# Side-chain changes in a minibinder designed against a Lentisphaerota acylphosphatase

The target was an acylphosphatase from Lentisphaerota, a member of a family of small enzymes that hydrolyse acyl phosphates. The sequence used may represent one domain of the protein.

Target sequence: MKIQYEAYLVKITGRVTGVGFRYCTRDFVGQFSEVRGYVRNVASGEVEVLLQGKKEHLDVILAWLAHGPSYARVDEIKINIIPLSDELGYFKIK

The starting design was a 73-residue minibinder: MTELEEAIALGRKLSEAKLNKQIAPSIRIVGRDVEVVGNEIIYRYLLSDGERAIFVVTIRRGETIEYTLRQVN

Folding the sequences together gives this model.
Amino acid sequence: MKIQYEAYLVKITGRVTGVGFRYCTRDFVGQFSEVRGYVRNVASGEVEVLLQGKKEHLDVILAWLAHGPSYARVDEIKINIIPLSDELGYFKIK
Amino acid sequence: MTELEEAIALGRKLSEAKLNKQIAPSIRIVGRDVEVVGNEIIYRYLLSDGERAIFVVTIRRGETIEYTLRQVN
């Protein structure tokens, strides 16, 4: 059985600020206790999510991020594959 | 499977996730484009569920690989 660890820097644009997006993301990602990284607002209508963990867990999280919470409207997702880091803590809001 | 094929598969998965879970649409590629901009290669795939949703998956290959999913309608 292969276990693949990956790290993604995810940029999400749309009606995603001021709608509870960061808090819902933290709560959803928290179901996967091993996932490291953060979620933060970077500008009006733009949220950044750093995810590091098992690919199987990240795929589920990405699928959720495609629509976000019910009040959000996700217009675009950009996903950059980045190197793994030993310096990431447990998932948090920044 | 190549990185390109993996990126298309991810784009399809995310497109299906944006749609209603009770209806499992068939996402198909209905258009393709390749563009070279400087030292980057940009692939664009137009995806359709056969009804209303049109998605564009963009893969930018340069020093890193960036995947973008965007709904256009």

The site comprised a target helix bearing Asp59, Leu62, Ala63, Ala66 and His67, the following loop, and a strand running from Arg73 to Ile81. Helix 1 of the binder lay against the target helix, while binder strand 4 paired with the target strand. All structures and outcomes described here were computed, and no affinity was measured. Each variant was built from the current lead, initially the starting design, and compared with it.

## Strand 4 and the end of helix 1

The first variant, E66Y, replaced a glutamate in binder strand 4 that lay against target Asn80 and hydrogen bonded to it. Predicted affinity fell, and the change was dropped. The complex could not be modelled with confidence, possibly because a rigid aromatic ring could not reproduce the glutamate's polar contact.

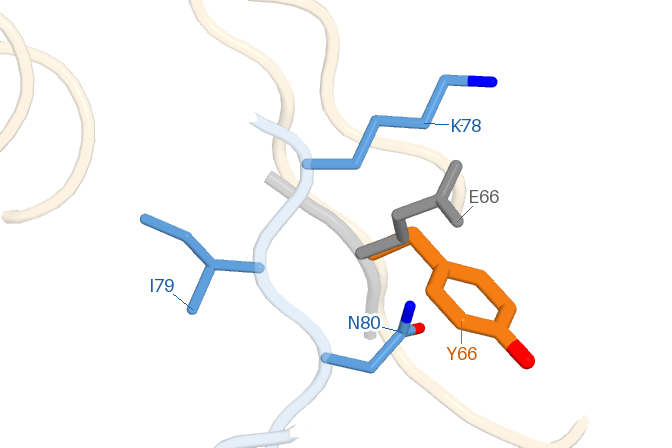
E66Y is overlaid on the earlier pose near target Lys78, Ile79 and Asn80, with the old side chain in gray, the new one in orange and target residues in blue. Only one of the repeated predictions is pictured each time, with dashes for its possible hydrogen bonds; the text counts only contacts that most of the models share.

N20R/K21N/Q22R/I65R combined changes at binder Asn20, Lys21 and Gln22, none of which had a persistent target contact, with one at Ile65, which only grazed target Ile79, Asn80 and Ile81. This variant ranked higher and became the current lead. Binder Arg20 lay against target His67 and hydrogen bonded to it, while binder Arg65 rested on target Ile81 and paired with its backbone. Binder Asn21 and Arg22 found no steady partner, and Thr68 lost contact with target Lys78. Extending the interface along both helix and strand may have helped, although no single change could be credited.

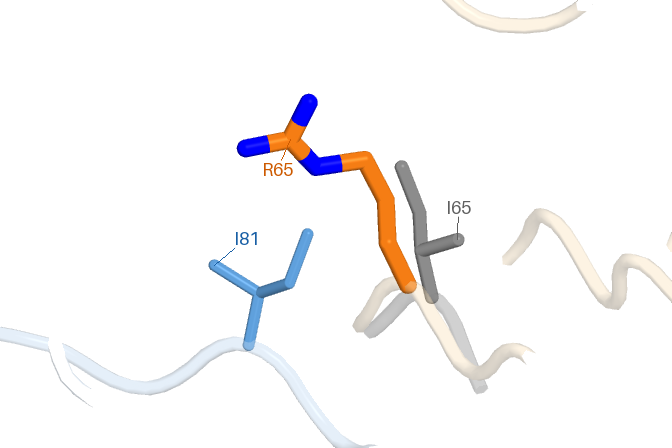
I65R is shown beside target Ile81.

E66N shortened binder Glu66, which now touched target Lys78 as well as hydrogen bonding to Asn80. The variant was predicted to bind far more weakly and was discarded. No reliable binding mode emerged. Asparagine can form hydrogen bonds, but it lacks glutamate's reach and the negative charge that would complement the nearby target lysine.

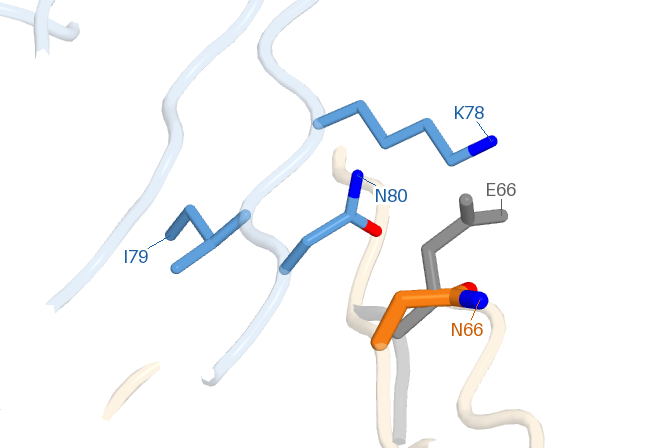
E66N is shown with target Lys78, Ile79 and Asn80.

In T68D, the binder threonine that rested against target Glu76 became aspartate. The change was predicted to be very harmful and was not kept. The binder's placement became uncertain. Aspartate would have put a negative charge beside the target glutamate, and it is also less suited to a β-strand than threonine.

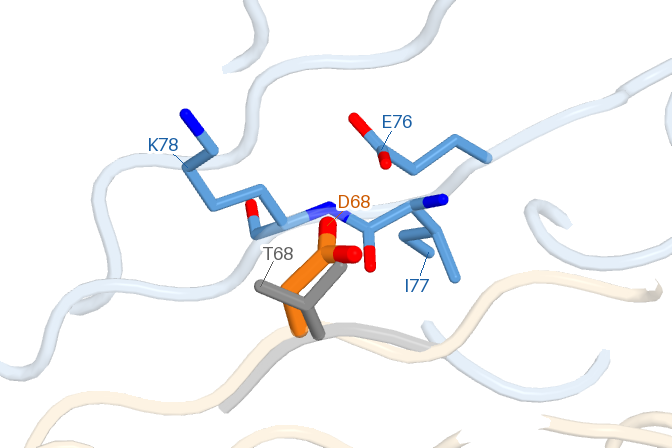
T68D is superimposed on the earlier pose beside target Glu76, Ile77 and Lys78.

## Helix 1 against the target helix

A17M enlarged a binder alanine that sat against target Ala63. It ranked lower, leaving the current lead in place. The prediction gave no dependable complex, which suggested that there was little room for a long side chain where the two helices met.

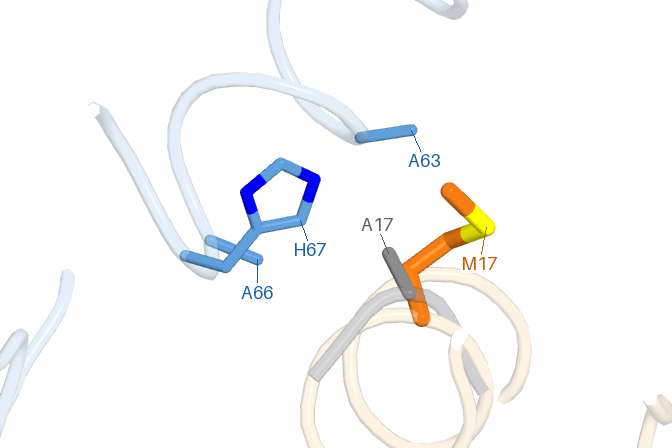
A17M is shown with target Ala63, Ala66 and His67.

The neighbouring change, K18M, replaced a binder lysine that hydrogen bonded to the backbone of target Val74. Predicted affinity rose, and this variant became the current lead. Binder Met18 nestled against target Ala66, Val74, Glu76 and Ile77. This largely nonpolar patch between the target's helix and strand probably suited a flexible, uncharged side chain better than lysine. Elsewhere, binder Arg20 exchanged its earlier hydrogen bond to target His67 for bonds to the backbone of His67, Pro69 and Ala72, and binder Leu69 lost its packing against target Ile77.

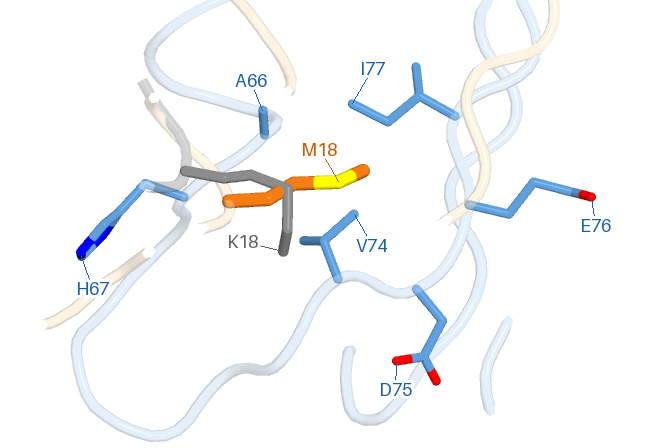
K18M is shown among target Ala66, His67 and the strand from Val74 to Ile77.

K13E reversed the charge of binder Lys13, which had formed a salt bridge with target Asp59 in the starting design but only brushed Asp59 and Ala63 in the current lead. The variant was a much poorer predicted binder and was set aside. Its orientation on the target was unresolved. Repulsion between the new glutamate and target Asp59 was a plausible contributor.

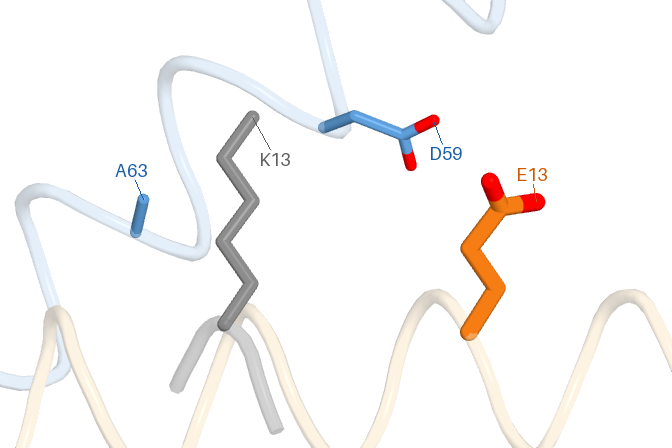
K13E is overlaid on the earlier pose near target Asp59 and Ala63.

K13V put a neutral side chain at the same lightly contacting binder position. Predicted affinity fell sharply, so the lysine was retained. Again there was no trustworthy model of the complex. Since valine carries no charge, repulsion could not explain both results. Each change removed a positive charge near target Asp59, which may have mattered even without a steady salt bridge, and valine is additionally a poor helix former.

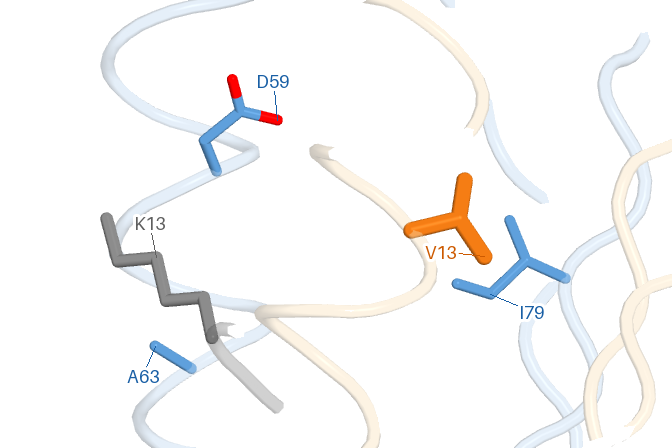
K13V is placed on the earlier pose with target Asp59, Ala63 and Ile79.

## The strand pairing and the adjoining helix face

E6D/M18R/Y67V/L69A altered binder Glu6, which had no regular target contact, Met18 in the patch around target Val74, and Tyr67 and Leu69, whose backbones paired with target Ile79 and Ile77, respectively. The variant ranked far lower and was rejected. It could not be positioned reliably. Returning a charge to the nonpolar patch and shrinking two strand side chains could each have contributed, but the effects were not separable.

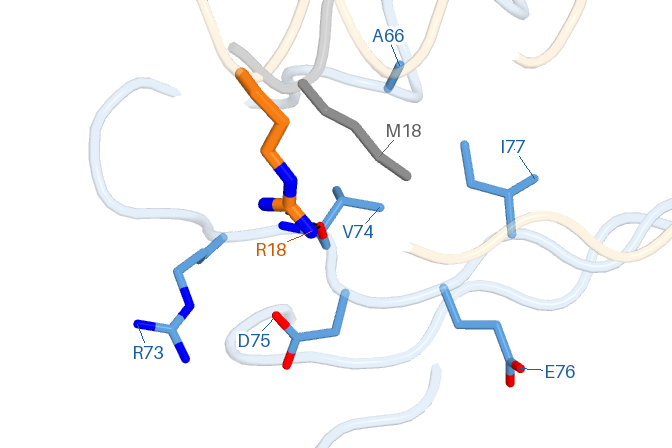
M18R is shown with target Ala66 and the strand from Arg73 to Ile77.

Y67K changed only the binder tyrosine whose backbone hydrogen bonded to target Ile79. This was predicted to be strongly harmful, and the current lead stood. No well-defined complex was obtained. Lysine can make the same backbone bonds, so that contact alone did not explain the result. The tyrosine side chain, which had touched target Ile79 and Ile81 in the starting design, may have helped to hold the strand in position.

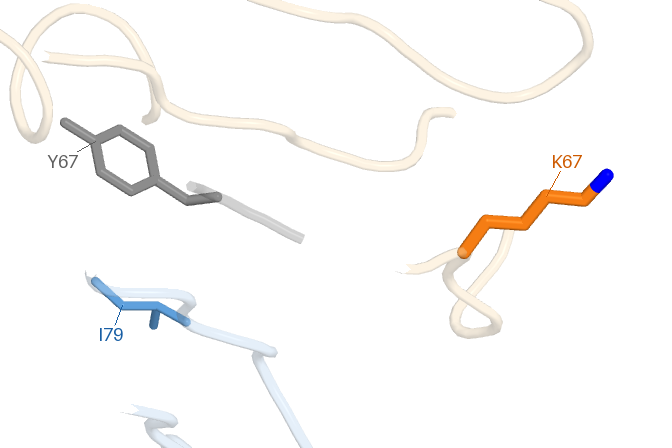
Y67K is superimposed on the earlier pose beside target Ile79.

R65W/Y67E/T68N/R70K spanned binder strand 4. Arg65 and Tyr67 had paired with target Ile81 and Ile79, while Thr68 and Arg70 lay against target Glu76, the arginine forming a salt bridge. The variant was predicted to bind much more weakly and was not carried forward. Its binding mode was indeterminate. Glutamate and asparagine favor strands less than the residues they replaced, which may have loosened the pairing, although no individual change could be blamed.

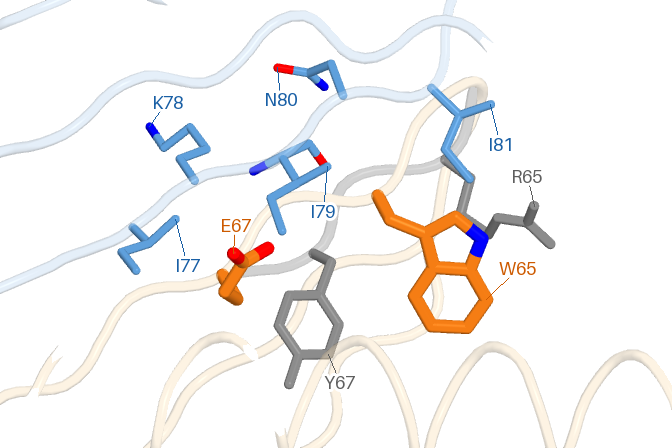
Y67E and R65W are overlaid on the earlier pose along target Ile77 to Ile81.

A17N/E66F/L69Q/Q71N replaced binder Ala17, in light contact with target Ala63, Ala66 and His67, and Glu66, which touched target Lys78 and Asn80. It also replaced binder Leu69 and Gln71, backbone partners of target Ile77 and Asp75. The variant ranked lower and was dropped.

The modelled binder shifted on the target. Binder Asn17 hydrogen bonded to the backbone of target Ala63 and touched Ala66 and His67. Binder Phe66 now paired with target Ile77 and lay against it and Ile79, while binder Gln69 and Asn71 had no steady contacts. Binder Leu14 reached target Ile77 and Asn21 reached His67, but Met18 lost Ile77 and Arg20 lost its bonds to His67 and Pro69. The strand appeared to have slipped out of register, and the new contacts apparently did not compensate.

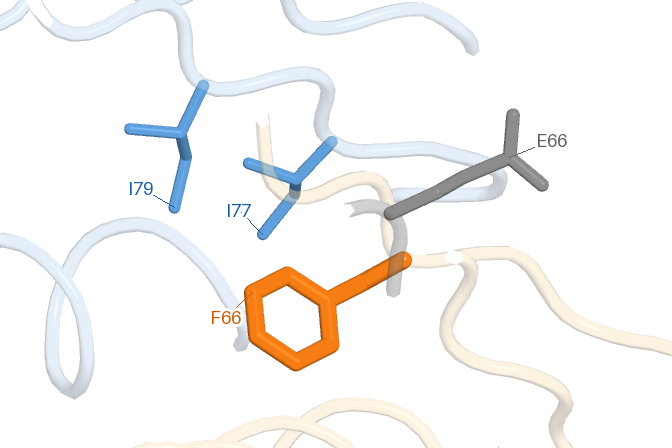
E66F is shown with target Ile77 and Ile79, with the old binder superimposed on the new pose.

A17Q/M18P/R65Y/R70V changed binder Ala17 at the target helix, Met18 in the nonpolar patch, Arg65 beside target Ile81, and Arg70, the salt-bridge partner of target Glu76. Predicted affinity dropped steeply, and none of the changes was kept. The complex was too uncertain to interpret. Proline could have distorted helix 1 while removing the methionine's contacts, though crowding at binder position 17 and loss of the salt bridge were also possible causes.

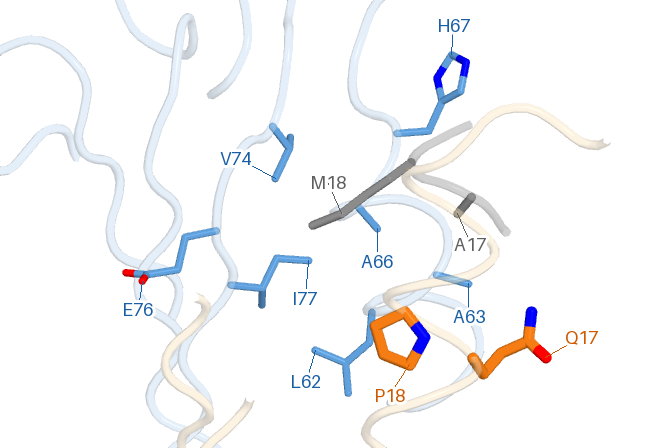
M18P and A17Q are overlaid on the earlier pose near target Ala63, Ala66, His67, Val74 and Ile77.

E66Y was then tested in the current lead, where binder Glu66 touched target Lys78 and hydrogen bonded to Asn80. It ranked far lower and was discarded. As before, it gave no dependable pose. Together with E66N, the result suggested that this position needed a flexible acidic side chain long enough to reach across the target strand.

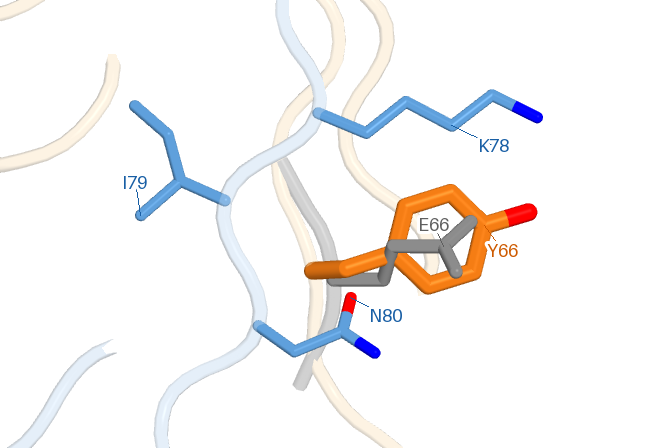
E66Y is shown with target Lys78, Ile79 and Asn80.

L10F/Y67F/L69E/R70Y replaced binder Leu10, which rested on target Leu62, the strand-pairing residues Tyr67 and Leu69, and Arg70 opposite target Glu76. The result was a far poorer predicted binder, so the current lead was unchanged. No binding geometry could be assigned. The variant put a charge in place of a strand leucine and removed a salt bridge, so it revealed little about the milder phenylalanine changes.

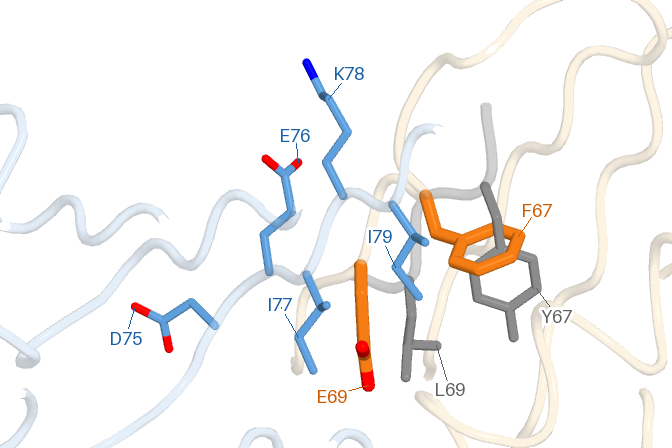
Y67F and L69E are placed on the earlier pose along target Asp75 to Ile79.

## The helix contact and the binder's sheet

A17E introduced an acidic side chain where binder Ala17 lightly touched target Ala63, Ala66 and His67. The change was predicted to be severely harmful and was rejected. The binder could not be placed with confidence. As with methionine, added bulk probably interfered with the close approach of the helices, and burying a charge against the target alanines may have added to the cost.

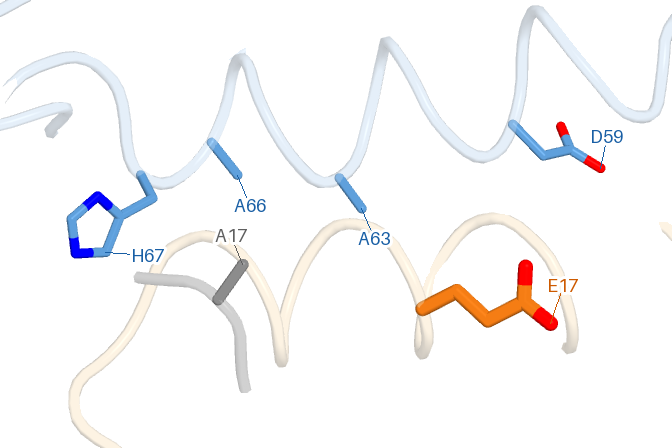
A17E is overlaid on the earlier pose near target Asp59, Ala63, Ala66 and His67.

A17T/M18W/T68M/L69D altered the same binder alanine, Met18 in the nonpolar patch, Thr68 beside target Glu76, and Leu69, which paired with target Ile77. The variant ranked much lower and was not retained. It adopted a different pose, in which binder Thr17 touched target Ala63, and binder Trp18 lay against target Ala66 and hydrogen bonded to the Val74 backbone. Binder Met68 had no steady contact, and Asp69 only grazed target Leu88. Loss of the strand pairing at this position was a likely contributor, though the responsible change was not isolated.

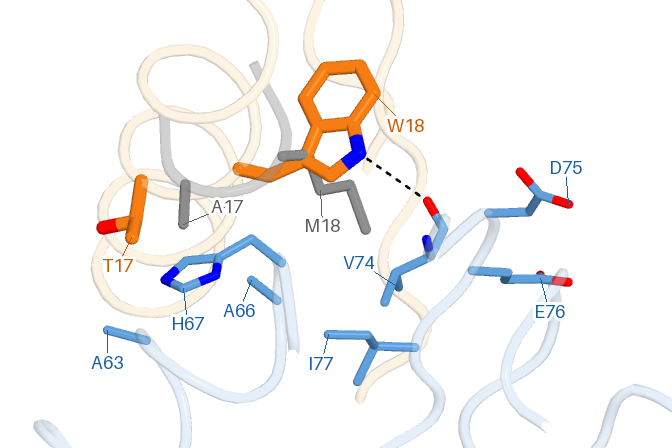
M18W and A17T are shown with target Ala63, Ala66, His67 and the strand from Val74 to Ile77.

Y43F removed the hydroxyl group from a tyrosine in binder strand 2 that had no persistent contact with the target. The variant was predicted to bind far more tightly and became the current lead. Binder Phe43 likewise made no steady target contact. However, binder Ala17 and Asn21 settled against target His67, with Asn21 hydrogen bonding to its backbone, while binder Arg20 lost its bonds to the backbone of target His67, Pro69 and Ala72. These exchanges did not clearly explain so large a gain. Phenylalanine may have fitted better within the binder and thereby adjusted the seating of helix 1.

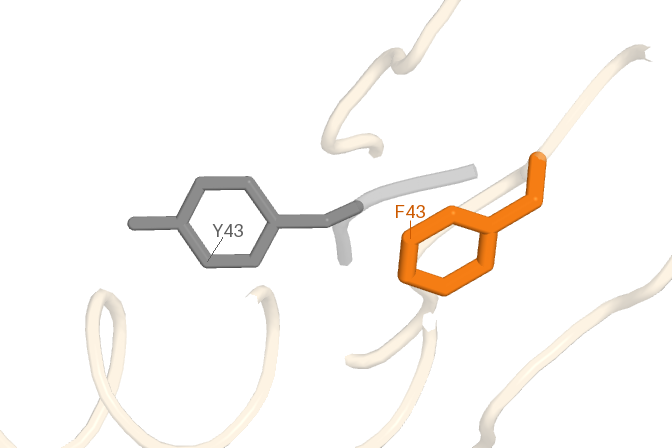
Y43F is shown with the old binder superimposed on the new pose and no target residue close enough to be drawn.

L69E replaced the binder leucine that paired with the backbone of target Ile77 and once again lay against that residue. Predicted affinity fell markedly, and the leucine was kept. No reliable complex was predicted. A carboxylate would be poorly accommodated beside the target isoleucine, and the need for a sizeable nonpolar side chain was consistent with the combined variants that had placed alanine, glutamine, glutamate or aspartate here.

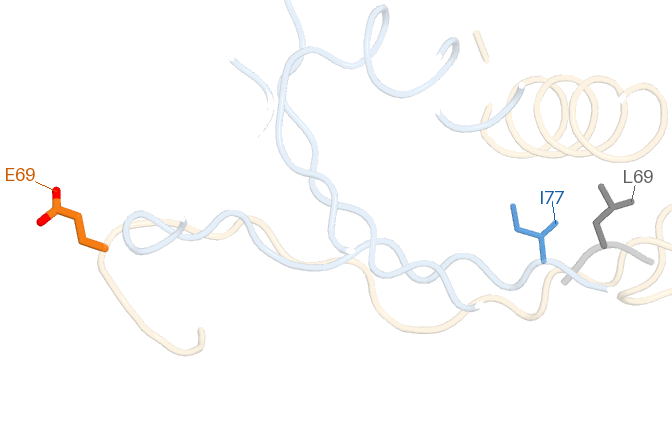
L69E is overlaid on the earlier pose beside target Ile77.

## The resulting interface

The best design carried K18M/N20R/K21N/Q22R/Y43F/I65R. It ranked far above the starting design, and its interface was predicted with confidence.

Final sequence: MTELEEAIALGRKLSEAMLRNRIAPSIRIVGRDVEVVGNEIIFRYLLSDGERAIFVVTIRRGETREYTLRQVN

In this model, binder Arg22 formed a salt bridge with target Asp75 and a hydrogen bond to the Val74 backbone, although it also lay against the like-charged Arg73. Binder Thr64 hydrogen bonded to target Asn80 and touched Ile81 and Ile82. Binder Arg70 still rested on target Glu76, but without its earlier salt bridge.

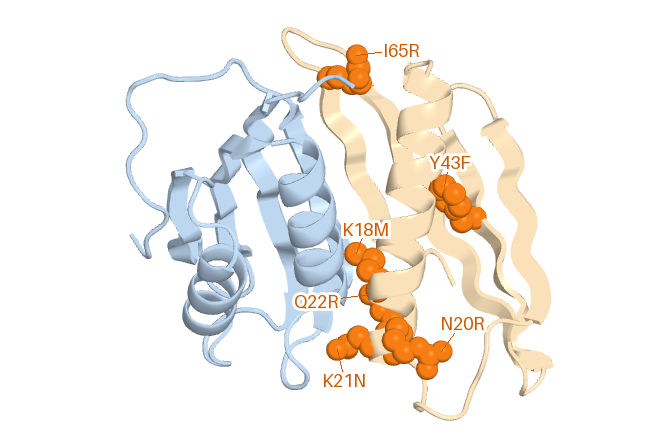
The final complex is shown with the target in pale blue, the binder in pale orange and the side chains that differ from the starting design as orange spheres.

## What the predictions favored at this site

The predictions favored a binder that paired its backbone with target Ile77, Ile79 and Ile81, here through positions 69, 67 and 65, while covering the adjacent helix with nonpolar side chains. On the binder strand, they preferred leucine at 69, tyrosine at 67, threonine at 68 and glutamate at 66, facing target Lys78 and Asn80.

On the binder helix, Leu14 covered target Leu62, Ala63 and Ala66. The predictions favored a small alanine at 17, methionine over lysine at 18 for the patch around target Ala66, Val74 and Ile77, and lysine at 13 near target Asp59. Binder Arg20, Asn21 and Arg22 supplied contacts around target His67 and Asp75, although their individual value was not established. Away from the interface, phenylalanine was strongly preferred to tyrosine at binder position 43.

The predictions argued against bulk at binder position 17, acidic residues at 13, 17, 68 or 69, valine at 13, lysine at 67, a shorter or aromatic side chain at 66, and combinations that disturbed the strand pairing.